Interviewer: What is the target?

Designer: A carboxypeptidase regulatory-like domain-containing protein from Chloroflexota, possibly just one domain of it. The binder is a nanobody of 118 residues.

Interviewer: Here is the target sequence: MYSIQENGGCRGMHEIFVSVVDAAGNPIDGVAVQDTFQAVPPLISGSKGPGKLEFDLWKNGFSLHVVNKADGSPATSETTAKLSSVDTDIPDEWLAQGGYCADVADCATRKSINQLCLGHYSYEVVFQRTY

And the starting nanobody: QVQLQESGGGLVQAGGSLRLSCAASAATSNFNAYGWYRQAPGKERAAAAAATSNGYTNAADSVKGRFTISRDNAKNTVYLQMNSLKPEDTAVYYCAADLPGTGGEIYWGQGTQVTVSS

Structure prediction before any mutation:
Amino acid sequence: MYSIQENGGCRGMHEIFVSVVDAAGNPIDGVAVQDTFQAVPPLISGSKGPGKLEFDLWKNGFSLHVVNKADGSPATSETTAKLSSVDTDIPDEWLAQGGYCADVADCATRKSINQLCLGHYSYEVVFQRTY
Amino acid sequence: QVQLQESGGGLVQAGGSLRLSCAASAATSNFNAYGWYRQAPGKERAAAAAATSNGYTNAADSVKGRFTISRDNAKNTVYLQMNSLKPEDTAVYYCAADLPGTGGEIYWGQGTQVTVSS
């Protein structure tokens, strides 16, 4: 998860920034990534720059995986944890590490009184081909 | 703890229509995502149509243009409108919802049978 500073403050971005790379770290375009609920059509790496794609994360949450290789053939990958911009979906530990609250106890308090960033959270994910 | 109850399945002739309903025991306005999944005999369960709470929708290629997902938050109900039904649409249809929570809480209904005769 992006820190509050990396995300541009409490009214910052709300995206999942995805990179798809080969074993050497070079970008791969044309790879399809989708949420496991299939609520959004697959998005294609390269659409936001070399190897890159973005999921809009406005008050929503996704677990992501690769569904097709660049050649269009089916592929599988590990599935991410739920990456969410809903305050109550985000583990207190992630919020504390990101600087959104002082510690886990403060995060829990801020959740209970709506004193968090209310949908303005972003994540970075890298899918790496291992061969 | 959240219960989803499907209804509206049954037997229908090819070319016909059905509307499936999924009554939720929790406020559907709080769902992160919701969807309809189907399992045909001898096949794995597969997504038919799904939506996010912020308005994105998606449907399997085999049902695009024929099936429409919606919800009514006043009734805490999710719908699947199924038009131009084909025999290959015969399956048990399950409602599912992804609810707020750190663990990724997905709840499933018990299923409703849809049978499309030629």
């Amino acid at each position: 998860m992006y820190s509050i500073q990396e995300n541009g403050g409490c009214r910052g971005m709300h995206e999942i920034f995805v990179s798809v790379v080969d074993a050497a770290g070079n970008p791969i375009d044309g790879v399809a990534v989708q949420d496991t609920f299939q609520a959004v059509p697959p998005l294609i790496s390269g659409s936001k720059g070399p190897g890159k794609l973005e999921f809009d994360l406005w008050k929503n949450g996704f677990s992501l995986h690769v569904v097709n290789k660049a050649d269009g053939s089916p592929a599988t990958s590990e599935t991410t944890a739920k990456l969410s911009s809903v305050d109550t979906d985000i583990p207190d530990e992630w919020l504390a590490q990101g600087g959104y609250c002082a510690d886990v106890a403060d995060c829990a308090t801020r959740k209970s009184i709506n004193q968090l960033c209310l949908g303005h959270y972003s994540y970075e994910v890298v899918f790496q081909r291992t061969y | 703890q959240v219960q989803l109850q499907e209804s509206g399945g049954g037997l229908v002739q090819a070319g016909g229509s059905l509307r499936l309903s999924c009554a939720a025991s929790a406020a559907t306005s709080n769902f992160n995502a919701y969807g309809w999944y189907r399992q045909a005999p001898g096949k794995e369960r597969a997504a038919a149509a799904a939506a996010t709470s912020n308005g994105y929708t998606n449907a399997a290629d085999s049902v695009k243009g024929r099936f429409t997902i919606s919800r009514d938050n006043a009734k805490n109900t999710v719908y699947l409108q199924m038009n131009s039904l084909k025999p290959e649409d015969t399956a048990v249809y399950y409602c599912a919802a992804d609810l707020p929570g750190t663990g990724g809480e997905i709840y499933w209904g018990q299923g409703t049978q849809v049978t499309v005769s030629s």

Where is the site?

Designer: Mostly on target loops, including Thr36 to Pro41, Trp58, Lys59 and Lys82, with Asn60 to Phe62 in a strand and Thr88 and Asp89 in a helix. Numbering is sequential along each chain, rather than by an antibody scheme. All structures and binding effects here are computed predictions, not measurements. Each round is compared with the best design so far, the parent sequence.

Interviewer: How would arginine in place of the binder's Asn54, in CDR2, change the interaction?

Designer: It likely wouldn't change predicted binding, so the parent sequence stays. Asparagine hydrogen-bonds to the target's Trp58 backbone, whereas arginine lies against Trp58 and Asn60. The new packing may offset the lost bond.

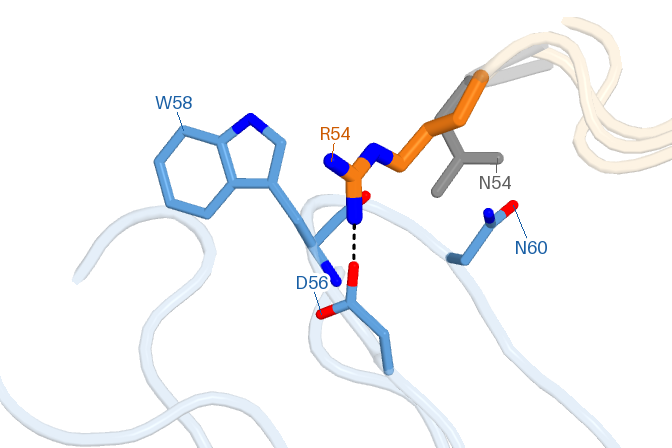
Arginine in place of Asn54, with the old side chain gray, the new one orange, and target Asp56, Trp58 and Asn60 blue. In every panel, a dashed line is a polar contact in that particular model; the text goes by what most predictions agree on, which may be fewer bonds.

Interviewer: Were the binder to carry isoleucine in place of Thr52 in CDR2 and serine in place of Asp98 in CDR3, how would it fare?

Designer: Likely far worse, with no reliable pose predicted. Thr52 rests on the target's Asn60 and Phe62, while Asp98 touches its Phe37 and forms a salt bridge with its Lys82. Serine cannot supply that charge, but either substitution could be responsible.

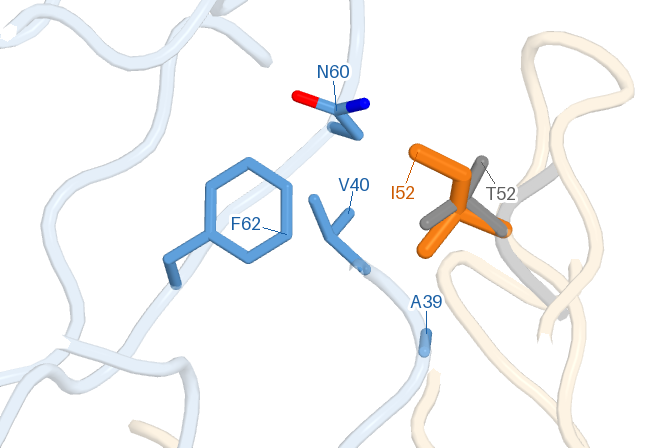
Isoleucine in place of Thr52, near target Ala39, Val40, Asn60 and Phe62.

Interviewer: Is phenylalanine in place of the binder's Asn58, in CDR2, an upgrade?

Designer: No, it's a large predicted downgrade, and the model cannot place the binder with confidence. Asn58 hydrogen-bonds to the target's Gln38 backbone and nestles against Ala39, Val40 and Pro41. A phenyl ring cannot make that bond and may not fit.

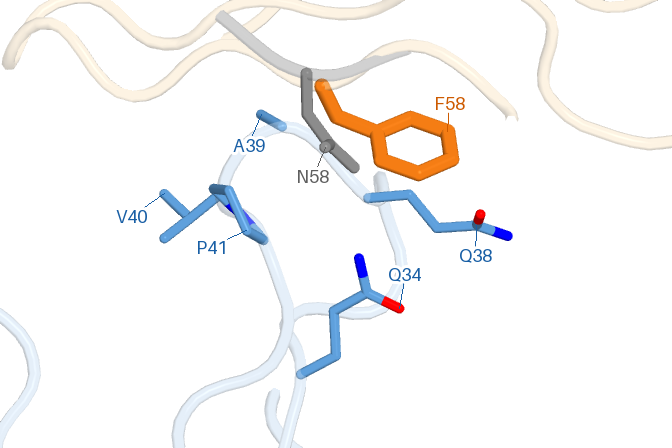
Phenylalanine in place of Asn58, laid onto the earlier pose beside target Gln34 and Gln38 to Pro41.

Interviewer: Proline in place of Ala97 and glutamate in place of Gly104, both in CDR3: keep or toss?

Designer: Toss; predicted binding falls sharply and the pose becomes uncertain. Ala97 only grazes the target's Phe37, and Gly104 its Lys82, so those contacts explain little. Adding proline or removing glycine could distort the loop.

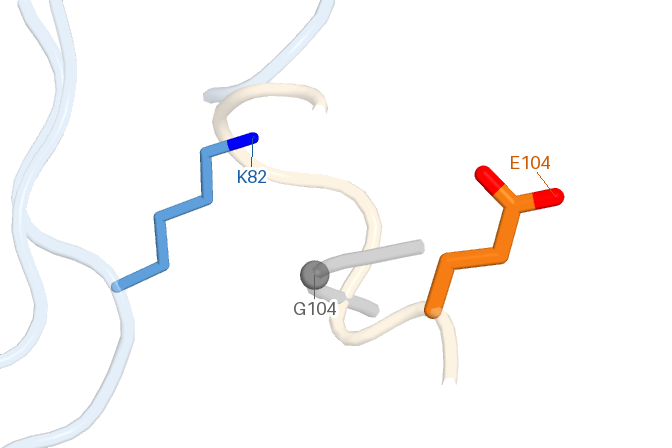
Glutamate in place of Gly104, laid onto the earlier pose near target Lys82.

Interviewer: Is the variant with leucine in place of the binder's Asn54 worse?

Designer: Yes, it's predicted to be worse. Leucine trades the bond to the target's Trp58 backbone for packing on Asp56 and Trp58. The binder's Ser53 gains a hydrogen bond, but its Thr52 and Thr102 lose contacts. Arginine gives up the same bond without penalty, so perhaps this partly polar spot dislikes a purely greasy side chain.

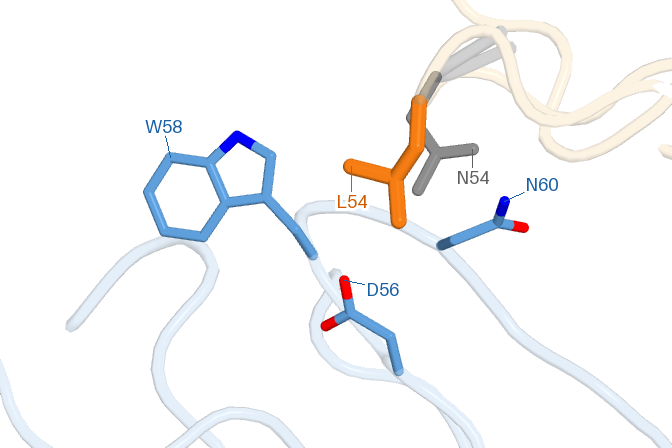
Leucine in place of Asn54, with target Asp56, Trp58 and Asn60.

Interviewer: With serine in place of Gly101, in CDR3, would you call the binder stronger or weaker?

Designer: Stronger, by prediction, and it becomes the parent sequence. Glycine's backbone bond to the target's Asp89 disappears, and serine merely brushes Lys82. Meanwhile the binder's Asn32 switches its hydrogen bond from the target's Asp89 to the Gly61 backbone. The benefit may come from that rearrangement, since serine's own contact doesn't explain it.

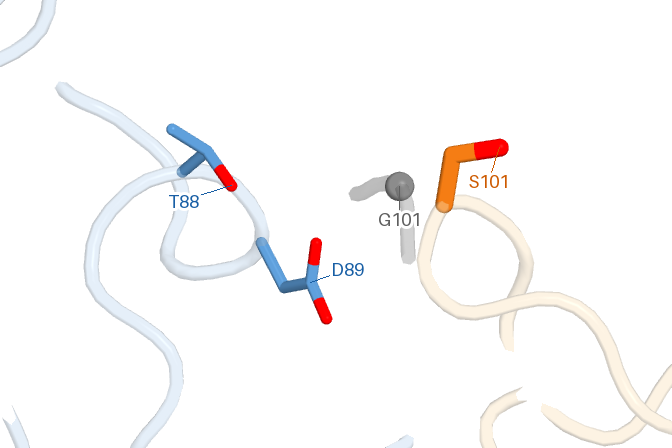
Serine in place of Gly101, with target Thr88 and Asp89.

Interviewer: How would glycine in place of Asn58, together with proline in place of Ala96 in CDR3, change the interaction?

Designer: They would be expected to weaken it greatly, leaving no trustworthy pose. Glycine removes the side chain that grips the target's Gln38 to Pro41, and proline alters a residue resting on its Phe37. I can't separate the two effects.

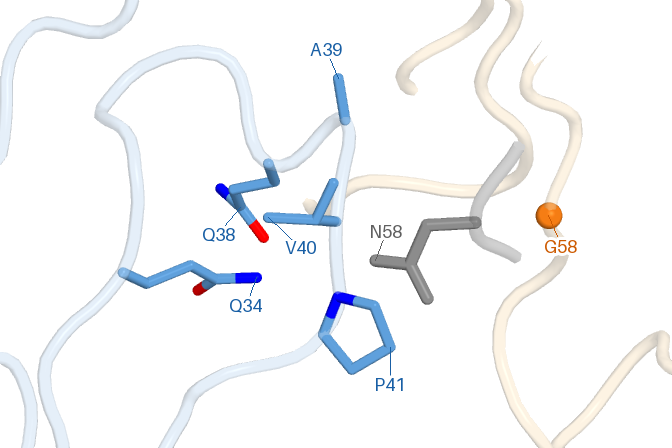
Glycine in place of Asn58, laid onto the earlier pose beside target Gln34 and Gln38 to Pro41.

Interviewer: How would the binder fare with tryptophan in place of Ala33 in CDR1 and tyrosine in place of Ser53 in CDR2?

Designer: Likely worse than the parent sequence. Alanine touches the target's Phe37; tryptophan also reaches Ala39 and bonds to the Gly61 backbone. Tyrosine leans on the target's Lys59, which serine hardly reaches. But the pose shifts, and the binder's Asn32 abandons Gly61 for Asp89. The combined bulk may cost more than the new contacts return.

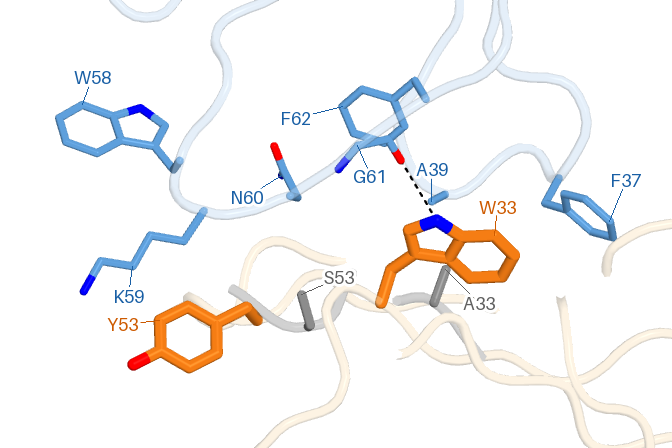
Tryptophan in place of Ala33 and tyrosine in place of Ser53, with target Phe37, Ala39 and Trp58 to Phe62.

Interviewer: Is arginine in place of Asn54 an upgrade now that the binder has Ser101?

Designer: No, it's a sideways move in the predictions, and isn't carried forward from this round. Asparagine's bond to the target's Trp58 backbone and contact with Asn60 give way to packing on Trp58 and Lys59, apparently an even trade.

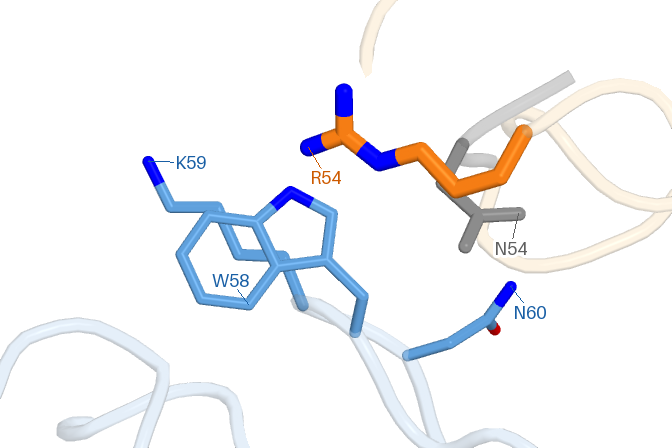
Arginine in place of Asn54, with target Trp58, Lys59 and Asn60.

Interviewer: Leucine in place of Gly103, in CDR3: keep or toss?

Designer: Either; predicted binding is about the same, so glycine stays. Neither residue makes steady contact with the target, which probably leaves leucine's hydrophobic surface nothing to cover.

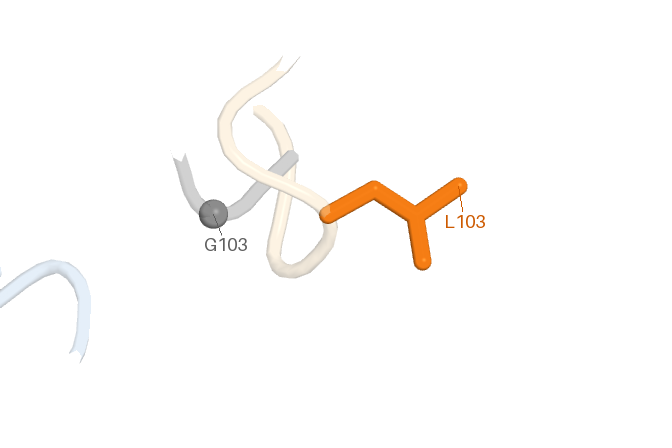
Leucine in place of Gly103, with the old binder laid onto the new pose and no target residue close enough to draw.

Interviewer: Is the variant with arginine in place of Asn32, in CDR1, worse?

Designer: Yes, worse in the model. Arginine forms a salt bridge with the target's Asp89 and touches Val86, but gives up asparagine's bond and packing at Gly61. The binder's Ala50 also loses the target's Phe37. A new charge pair apparently doesn't repay those losses.

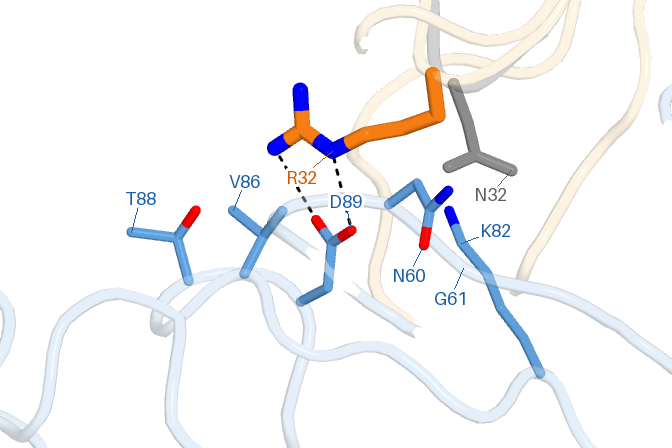
Arginine in place of Asn32, with target Asn60, Gly61, Lys82, Val86, Thr88 and Asp89.

Interviewer: Would phenylalanine in place of Ile106, in CDR3, make a stronger or weaker binder?

Designer: A stronger one, as predicted, so the parent sequence now carries Ser101 and Phe106. Isoleucine contacts the target's Phe37, and phenylalanine covers Thr36 as well. The broader ring plausibly suits this aromatic patch, although the binder's Asn54 slips off the target's Asn60.

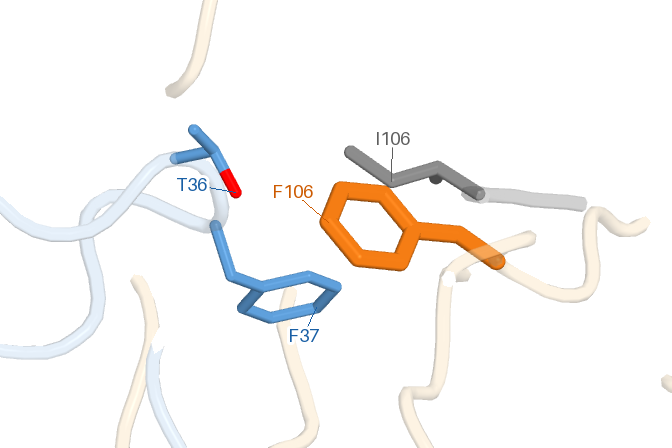
Phenylalanine in place of Ile106, with target Thr36 and Phe37.

Interviewer: How would tyrosine in place of the binder's Asp98 change the interaction?

Designer: It's predicted to weaken it severely, with no dependable binding arrangement. Aspartate sits against the target's Phe37 and pairs with its Lys82. Tyrosine, like the earlier serine, lacks the negative charge, which suggests the salt bridge matters, though crowding could contribute here.

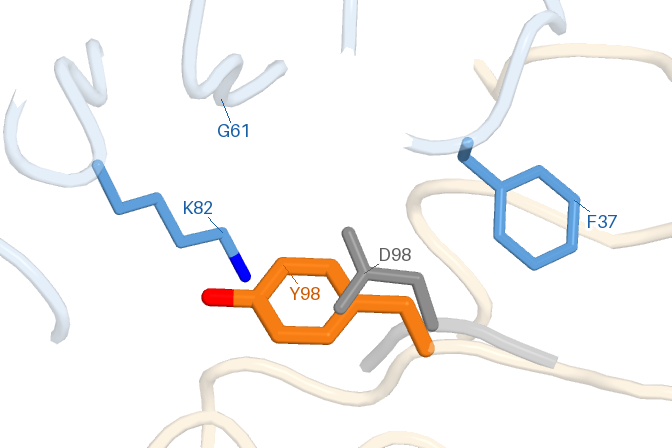
Tyrosine in place of Asp98, laid onto the earlier pose near target Phe37, Gly61 and Lys82.

Interviewer: How would the binder fare with arginine in place of Asn54 and tyrosine in place of Pro100, in CDR3?

Designer: Likely better, and both join the parent sequence. Proline touches the target's Val86 and Asp89; tyrosine keeps Val86 and hydrogen-bonds to the Lys59 backbone. Arginine exchanges the bond to the target's Trp58 for packing on Lys59 and Asn60. The binder's Asn32 and Ser53 gain bonds to the target's Asn60, and its Ser101 gains one to Thr88. Arginine alone is neutral in earlier rounds, but tyrosine is never tested alone, so the credit stays with the pair.

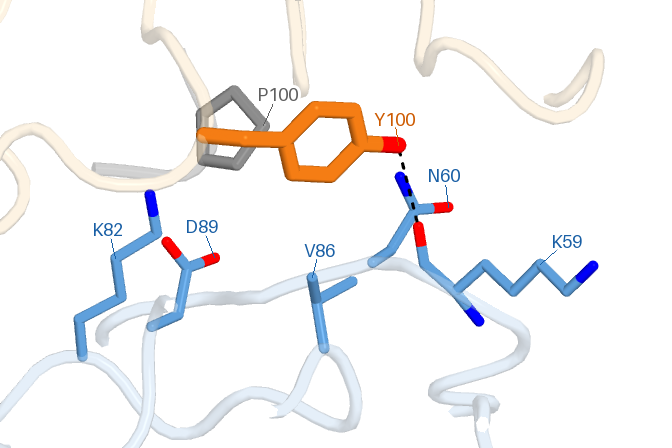
Tyrosine in place of Pro100, with target Lys59, Asn60, Lys82, Val86 and Asp89.

Interviewer: Is threonine in place of the binder's Gly103 an upgrade?

Designer: No, predicted binding is comparable, and glycine remains. Threonine just skims the target's Lys82, where glycine has no steady contact. The binder's Ser101 swaps its bond to the target's Thr88 for one to Lys82, its Thr102 meets Asp89, and its Arg54 nears the like-charged Lys59. These shifts may cancel out.

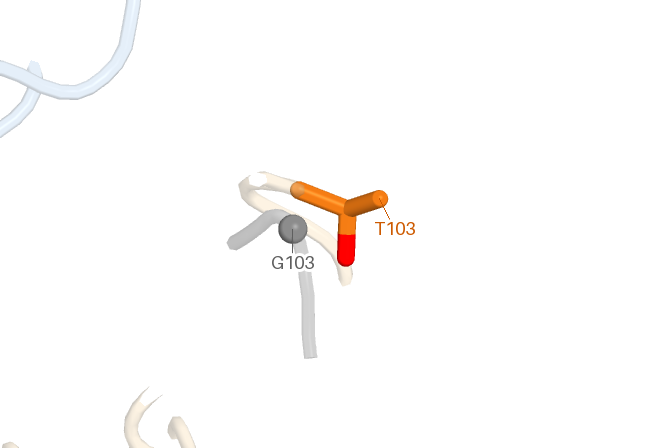
Threonine in place of Gly103, with no target residue close enough to draw.

Interviewer: Which design comes out best overall?

Designer: The one with Arg54, Tyr100, Ser101 and Phe106. It is predicted to bind far better than the start, with a confidently modelled interface.

Its sequence is: QVQLQESGGGLVQAGGSLRLSCAASAATSNFNAYGWYRQAPGKERAAAAAATSRGYTNAADSVKGRFTISRDNAKNTVYLQMNSLKPEDTAVYYCAADLYSTGGEFYWGQGTQVTVSS

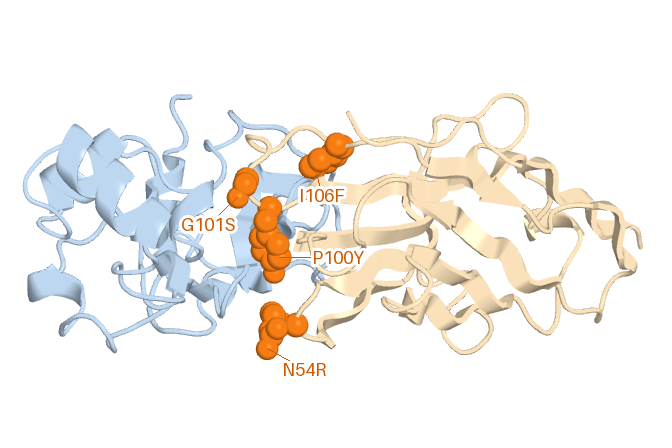
The final complex, with the target pale blue, the binder pale orange and side chains that differ from the start as orange spheres.

Interviewer: What does this target want from a binder?

Designer: The predictions favor enclosing the target's Phe37 with the binder's small Ala33, Ala50 and Ala96 and aromatic Phe106, while framework Tyr37 bonds to its backbone. They favor a negative charge at binder position 98 for the target's Lys82, and compact, polar asparagines at binder positions 58 and 32 for the backbones of the target's Gln38 and Gly61. Serine suits binder position 101, and the Arg54 and Tyr100 pair suits the target's Lys59 and Asn60. Binder position 103 tolerates both replacements without gain.

In the binder, they disfavor aromatic rings at 58 or 98, leucine at 54, arginine at 32, and combined bulk at 33 and 53. Proline at 96 or 97 and isoleucine at 52 also warrant caution, though each appears only alongside another substitution.